Scientist: The target is a DUF192 domain-containing protein: MRRSWQDGERVLRTPNGPVPLRVAASYRARTRGLLGSDGITGALLLTPASSIHTVRMRFAIDVAYLDRRLRVLAVRTMPPGRVGRPRLRARHVLEAEAGAMAGWGVVRGAVLAVD

The starting antibody Fv, with heavy (HC) and light (LC) chains each numbered sequentially, is: VH: EVQLVESGGGLVQPGGSLRLSCAASGFTLDNTLINWVRQAPGKGLEWVGEIESNEYTTTTHYAESVKGRFTISRDDSKNSLYLQMNSLKTEDTAVYYCARMSPPPPSILRGLTYESPWGQGTTVTVSS VL: DIVMTQTPLSLSVTPGQPASISCKSSQSLGKKNEVTFFNWVLQKPGQSPQRLIYEASKRSSGVPDRFSGSGSGTDFTLKISRVEAEDVGVYYCMQSEDTSTFGQGTKLEIK

Computed backbone of the complex, before any changes:
């Protein structure tokens, strides 16, 4: 079953409750990412995506790689100026304030949902 | 080597229709943003529209001057785009280009510089 | 639509001298420190257009270092530090923030 993603604001369902979510599905939105920001409230979902970089970002982030079913494959905290390895099974990348994902229960094996 | 090649131009009467093709080689259209751009004789470049496709959705945008008359579509089996032009007017007379002007999406390895291919163009003449 | 206004519309430059082309948008493009979807495009005589600069300041592959782009907000500039004969053609600015629009073009000639 195919999910259709569009740019916009949604809600991320995590093991520890709902989180505000912004979806970046268009080329322009995915290219912008968090550039030009000093932080993030809630989470940003890049889709489709299988890798991430923090080049030219001004703050560290938590990054979760998600498979097609929104299951967490890996979580990393990334300082600015880094390039993450592509992951062939990843279909989405979730970004948040550094340290936030642990508090949400977003850890390897967790299954997330988007309203 | 990445390449785009337009075809399907020709002479058509006002009110008529014409379908242009843009064939891509050396890359797949998935996760790309492709533009249609035209140039009337002796004039500058004019953006006509764009198509962006990925595994979840296909999105198009059009210049106001062609909205409702032109439609961009994609055929993945032929790695090709199409510009369907309906209700043609004499002011639609131009050389039509397809072009990839965006860098690779963020999900692709960073640091790769890739070409920004433009086709050679195909001429559309709308005349009585 | 966002209107892109180029100045000058034509310029004639002695080989080896610098050239500068201005492009102003009717609306601010991008926010400070965001990606700005702004391009410079060159069409040489008898050829298809080619992208020179993307994201306001990044050179496309194969574009010589003498070309540089700068600017943000509403004001953008293309500079050629030393014009060569092969640089003749028409230079267009283009914004691609939501839809896309081109400037009118600037014809660069040698003389």
């Amino acid at each position: 079953m195919r999910r259709s993603w569009q740019d916009g604001e949604r809600v991320l369902r995590t093991p520890n409750g709902p989180v505000p979510l912004r979806v970046a599905a268009s080329y322009r939105a995915r290219t912008r990412g968090l550039l030009g920001s000093d932080g993030i409230t809630g989470a940003l979902l890049l889709t489709p995506a299988s890798s991430i970089h923090t080049v030219r970002m001004r703050f560290a982030i938590d990054v979760a790689y998600l498979d097609r079913r929104l299951r967490v494959l890996a979580v990393r905290t990334m300082p600015p100026g880094r390039v993450g390895r592509p992951r062939l099974r990843a279909r989405h990348v979730l970004e948040a304030e550094a340290g936030a994902m642990a508090g949400w229960g977003v850890v390897r094996g967790a299954v997330l949902a988007v309203d | 080597e990445v390449q785009l090649v337009e075809s399907g131009g020709g002479l058509v009467q006002p009110g008529g229709s014409l379908r242009l093709s843009c064939a891509a080689s050396g890359f797949t259209l998935d996760n790309t943003l492709i533009n249609w751009v035209r140039q009337a004789p002796g004039k500058g470049l004019e953006w006509v529209g764009e198509i962006e496709s990925n595994e979840y959705t296909t999105t198009t945008h059009y210049a106001e001057s062609v909205k409702g008359r032109f439609t961009i579509s994609r055929d993945d089996s032929k790695n090709s785009l199409y510009l369907q032009m309906n209700s043609l007017k004499t002011e639609d007379t131009a050389v039509y280009y397809c072009a990839r002007m965006s860098p690779p999406p963020p999900s692709i390895l960073r640091g790769l510089t890739y070409e920004s291919p433009w086709g050679q163009g195909t001429t559309v003449t709308v005349s009585s | 639509d966002i209107v892109m206004t180029q100045t000058p519309l034509s310029l004639s430059v002695t080989p080896g001298q610098p050239a500068s082309i201005s492009c102003k948008s009717s609306q601010s493009l991008g926010k400070k420190n965001e990606v700005t979807f702004f391009n410079w495009v060159l069409q040489k005589p008898g050829q298809s257009p080619q992208r020179l600069i993307y994201e306001a300041s990044k050179r496309s592959s194969g574009v010589p270092d003498r070309f540089s782009g700068s600017g943000s907000g509403t004001d953008f500039t293309l500079k050629i530090s030393r014009v060569e004969a092969e640089d003749v053609g028409v230079y267009y600015c283009m914004q691609s923030e939501d839809t896309s629009t081109f400037g009118q073009g600037t014809k660069l000639e040698i003389k």

Colleague: All the structures and effects here come from computed predictions, not measurements.

Scientist: What happens with lysine in place of LC Asp98?

Colleague: Predicted binding is about the same, so the starting design stays. The aspartate in CDR-L3 only grazes target Arg28. The lysine hydrogen bonds to it through the backbone, a contact that needs no particular side chain.

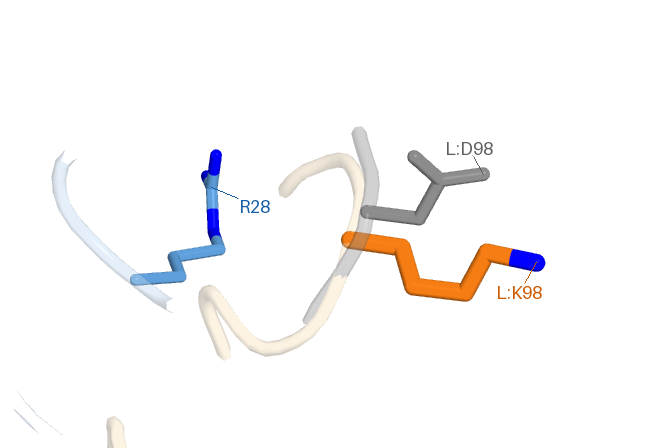
Lysine in place of LC Asp98 near target Arg28, with the old side chain gray, the new one orange and the target blue. These views use one predicted model apiece and draw its polar contacts as dashes; the text goes by what most predictions agree on, which may be fewer bonds.

Scientist: And glycine in place of HC Ser107, with tyrosine in place of LC Ser100?

Colleague: That is a large predicted loss. The serines, in CDR-H3 and CDR-L3, hardly reach target Arg30 and Arg28 respectively. The mutant cannot be placed reliably on the target, so its contacts offer no explanation.

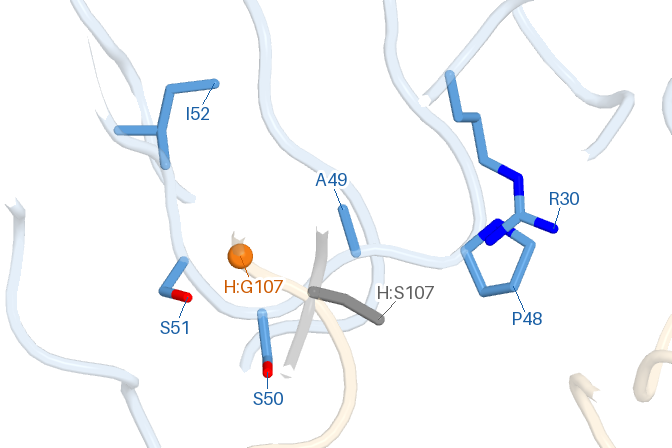
Glycine in place of HC Ser107, with target Arg30 and Pro48 through Ile52.

Scientist: What about leucine in place of HC Ser102?

Colleague: It is predicted to improve binding, making this the best design so far. The serine in CDR-H3 rests against target Tyr27, while leucine reaches Arg28 too. The larger nonpolar side chain may seat the loop better, since HC Pro103 gains a backbone hydrogen bond to target Thr31 and HC Leu109 now meets target Ser51 and His53.

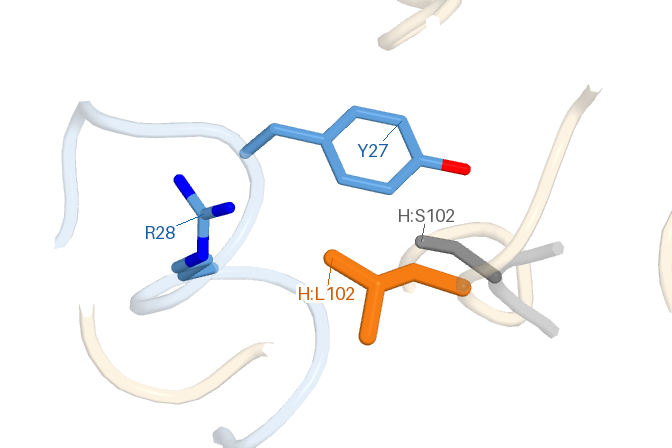
Leucine in place of HC Ser102 beside target Tyr27 and Arg28, with the old binder overlaid on the new pose.

Scientist: Suppose we add proline in place of HC Leu109 and lysine in place of LC Asp98?

Colleague: Computed binding hardly moves, and neither change is kept. Leu109 lies against target Ser51, His53, Val83 and Pro86, whereas neither new residue holds a steady contact. New packing of HC Pro105 against target Thr31 might offset that.

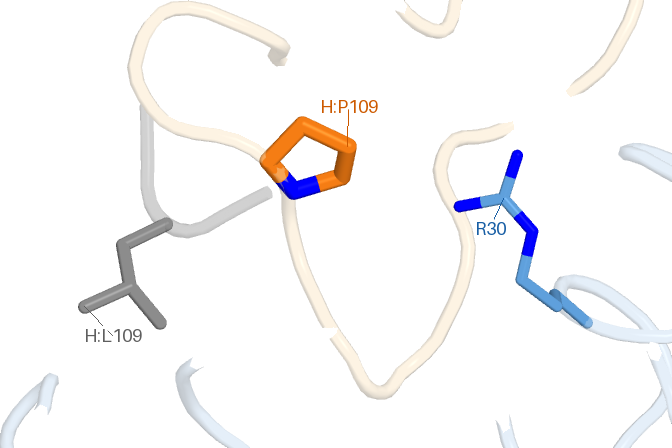
Proline in place of HC Leu109, with target Arg30 and the old binder overlaid on the new pose.

Scientist: How does arginine in place of HC Pro106 fare?

Colleague: It is computed to be roughly neutral and is not kept. The proline touches target Ile52 and pairs backbones with His53. Arginine retains that pairing, reaches target Leu35 and Met57, and forms a salt bridge with Glu95. The contacts don't explain why this brings no gain.

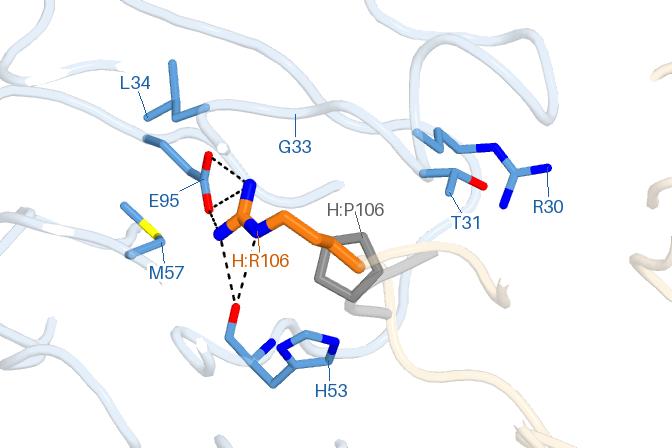
Arginine in place of HC Pro106, with target residues including Arg30, His53, Met57 and Glu95.

Scientist: What about aspartate in place of HC Glu52, glutamine in place of HC Ile108 and asparagine in place of LC Lys58?

Colleague: Predicted binding is stronger, and all three are carried forward. Aspartate in CDR-H2 preserves the packing on target Tyr27 and the hydrogen bond to its backbone. Ile108 only brushes target His53, while glutamine hydrogen bonds to target Arg30. Asparagine in CDR-L2 removes a positive charge near target Arg56, though contact is marginal before and after. Any of these could contribute.

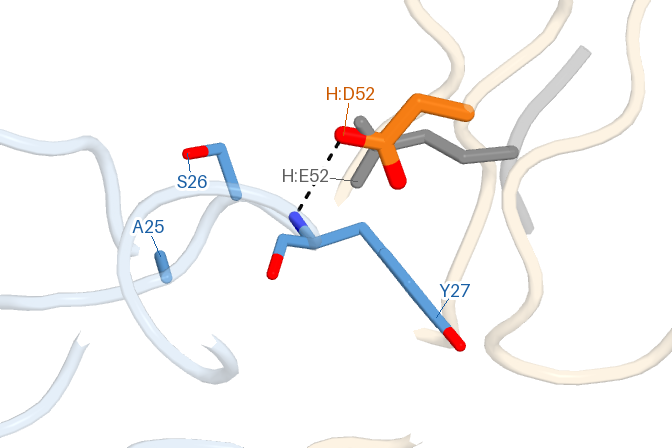
Aspartate in place of HC Glu52, with target Ala25, Ser26 and Tyr27.

Scientist: And tyrosine in place of LC Glu34, with glutamate in place of LC Asn58?

Colleague: Predicted binding stays level, so the best design so far stands. Tyrosine in CDR-L1 trades a salt bridge with target Arg32 for broader packing and a hydrogen bond to target Arg22. The new glutamate forms a salt bridge with target Arg56, so the effects may cancel.

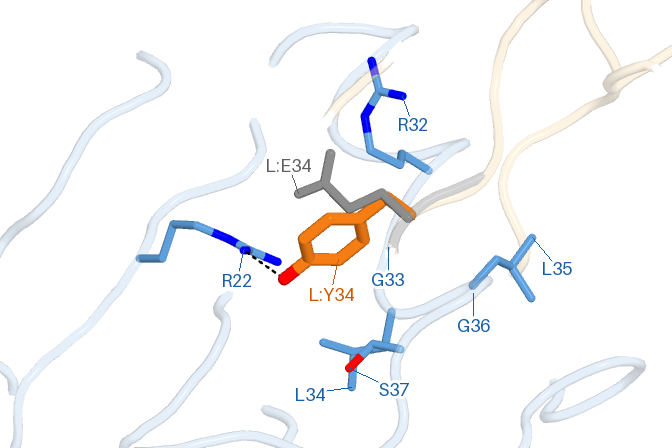
Tyrosine in place of LC Glu34, with target Arg22 and Arg32 through Ser37.

Scientist: What of leucine in place of HC Tyr56, with glutamine in place of both HC Pro105 and HC Pro106?

Colleague: Computed binding goes down. Tyr56 in CDR-H2 lies against target Trp5, Thr47 and Pro48 and hydrogen bonds to Thr47; leucine keeps only Pro48. The glutamines add hydrogen bonds to target Arg30, His53 and Glu95, but losing the aromatic ring or the prolines' rigidity may cost more.

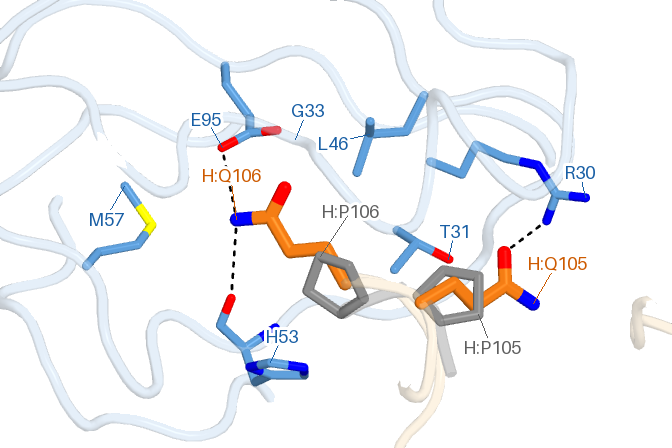
Glutamine in place of HC Pro105 and HC Pro106, with target residues including Arg30, Thr31, His53 and Glu95.

Scientist: How about asparagine in place of HC Ser107, isoleucine in place of LC Val35 and arginine in place of LC Phe37?

Colleague: This mutant is predicted to impair binding greatly. Phe37 in CDR-L1 sits against target Arg28, Thr31 and Arg32. Arginine there makes hydrogen bonds but puts a positive charge beside two others, so repulsion is a plausible cause. Isoleucine also loses valine's backbone bond to target Leu35, while asparagine adds bonds to target Arg30 and Pro48.

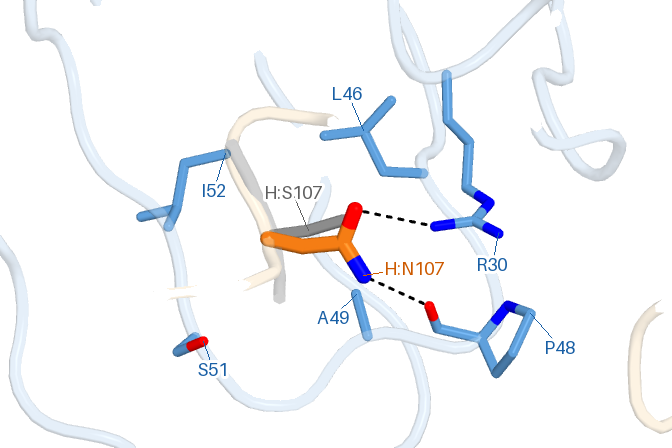
Asparagine in place of HC Ser107, with target residues including Arg30, Pro48, Ala49 and Ser51.

Scientist: What does aspartate in place of HC Tyr56 do alone?

Colleague: It gives a predicted loss. Aspartate forms a salt bridge with target Arg2 but gives up the tyrosine's contacts with Trp5, Thr47 and Pro48. This patch seems to value a broad ring over a charge pair.

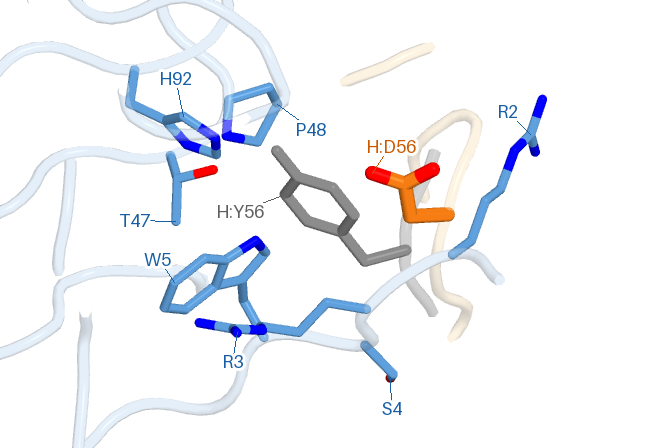
Aspartate in place of HC Tyr56, with target residues including Arg2, Trp5, Thr47 and Pro48.

Scientist: And glutamate in place of HC Tyr56, leucine in place of HC Pro103 and isoleucine in place of HC Arg110?

Colleague: Predicted binding is much weaker. Glutamate merely skims target Trp5, and leucine touches target Tyr27 without the proline's backbone bonds to Tyr27 and Thr31. Isoleucine meets target His53, where the arginine has no stable contact. Removing the tyrosine probably contributes, though the changes aren't separated.

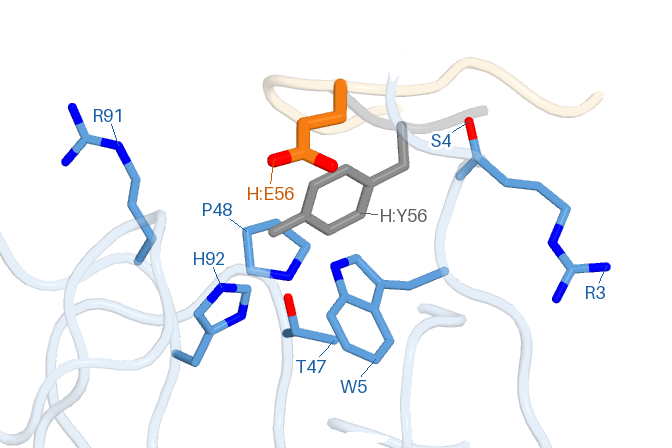
Glutamate in place of HC Tyr56, with target residues including Trp5, Thr47, Pro48 and Arg91.

Scientist: What happens with tyrosine in place of HC Asn54 and isoleucine in place of HC Ser107?

Colleague: The pair is computed to be highly unfavorable. Both new residues find packing, but Asn54's hydrogen bond to the target Ala25 backbone disappears, as does Ser107's backbone bond to target Ser51. HC Tyr56 also loses target Trp5 and Thr47, suggesting that added bulk displaces it.

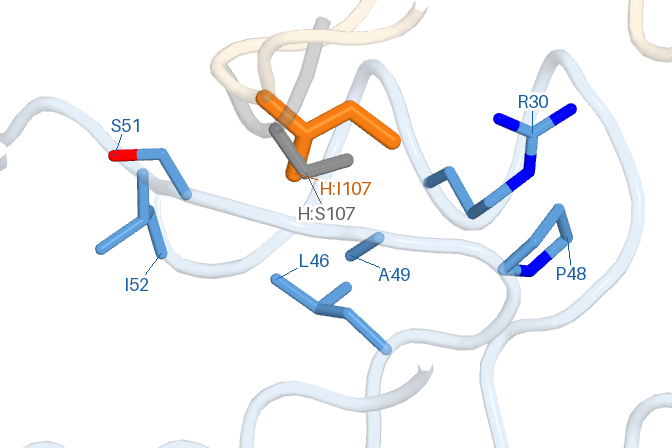
Isoleucine in place of HC Ser107, with target residues including Arg30, Ala49 and Ser51.

Scientist: How about alanine in place of HC Pro103, with arginine in place of HC Pro106?

Colleague: Computed binding goes up, and this becomes the best design so far. Alanine keeps the backbone bonds to target Tyr27 and Thr31. Arginine again holds target His53 and adds Leu35, Met57 and the Glu95 salt bridge. Because arginine alone is neutral in the earlier design, the gain may come from alanine, the pairing or the intervening changes making arginine useful.

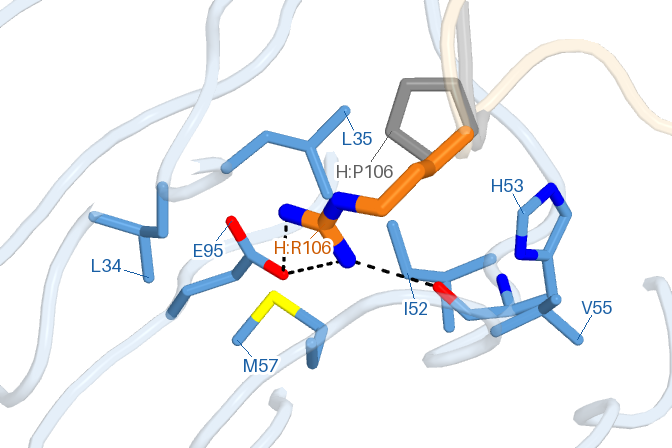
Arginine in place of HC Pro106, with target residues including Leu35, Ile52, His53, Met57 and Glu95.

Scientist: And glycine in place of LC Asn33, with valine in place of LC Phe37?

Colleague: Predicted binding is weaker, so both are dropped. Glycine keeps the backbone bond to target Ser37 but loses the packing there. Valine scarcely reaches target Arg32 and seems too small to cover the surface that phenylalanine spans.

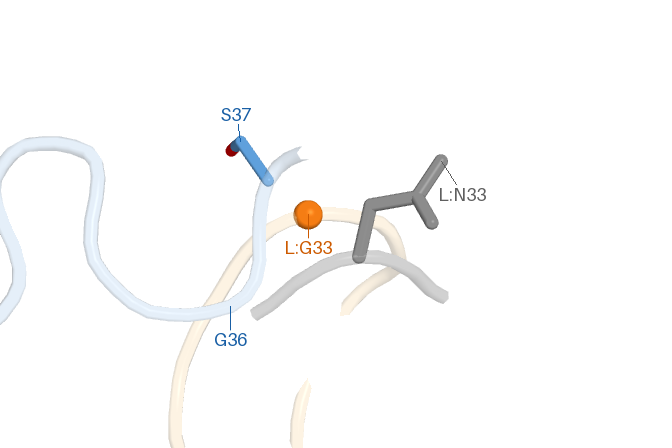
Glycine in place of LC Asn33, with target Gly36 and Ser37.

Scientist: Which design is best overall?

Colleague: The one with HC Asp52, Leu102, Ala103, Arg106 and Gln108, plus LC Asn58. Its interface is modelled with confidence, and its predicted binding is far stronger than at the start: VH: EVQLVESGGGLVQPGGSLRLSCAASGFTLDNTLINWVRQAPGKGLEWVGEIDSNEYTTTTHYAESVKGRFTISRDDSKNSLYLQMNSLKTEDTAVYYCARMLAPPRSQLRGLTYESPWGQGTTVTVSS VL: DIVMTQTPLSLSVTPGQPASISCKSSQSLGKKNEVTFFNWVLQKPGQSPQRLIYEASNRSSGVPDRFSGSGSGTDFTLKISRVEAEDVGVYYCMQSEDTSTFGQGTKLEIK

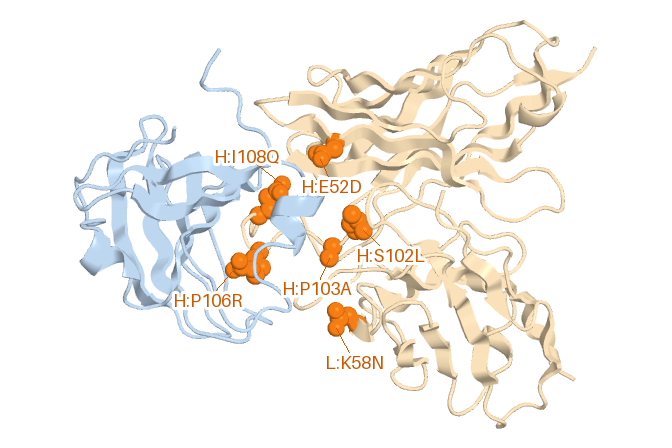
The final complex, with the target pale blue, the binder pale orange and the changed side chains as orange spheres.

Scientist: So what does this target want from a binder?

Colleague: The predictions favor covering the target helix from Tyr27 to Arg32 with nonpolar side chains, notably leucine at HC 102, the only change favorable on its own, and phenylalanine at LC 37. Acidic residues at HC 50, LC 34 and LC 97 pair with that helix's Arg28 and Arg32. Tyrosine at HC 56 suits the target's Trp5, Thr47 and Pro48 patch.

In CDR-H3, they favor backbone bonds to target Tyr27, Thr31, Ser51 and His53. Alanine at HC 103, arginine at HC 106 reaching target Glu95, and glutamine at HC 108 reaching target Arg30 are supported only in combinations.

They argue against replacing HC Tyr56 with leucine or an acid. Less certainly, since the changes come in groups, they disfavor a small or positive residue at LC 37, bulk at HC 54, and replacing HC Ser107. An extra salt bridge or hydrogen bond does not by itself ensure a predicted gain.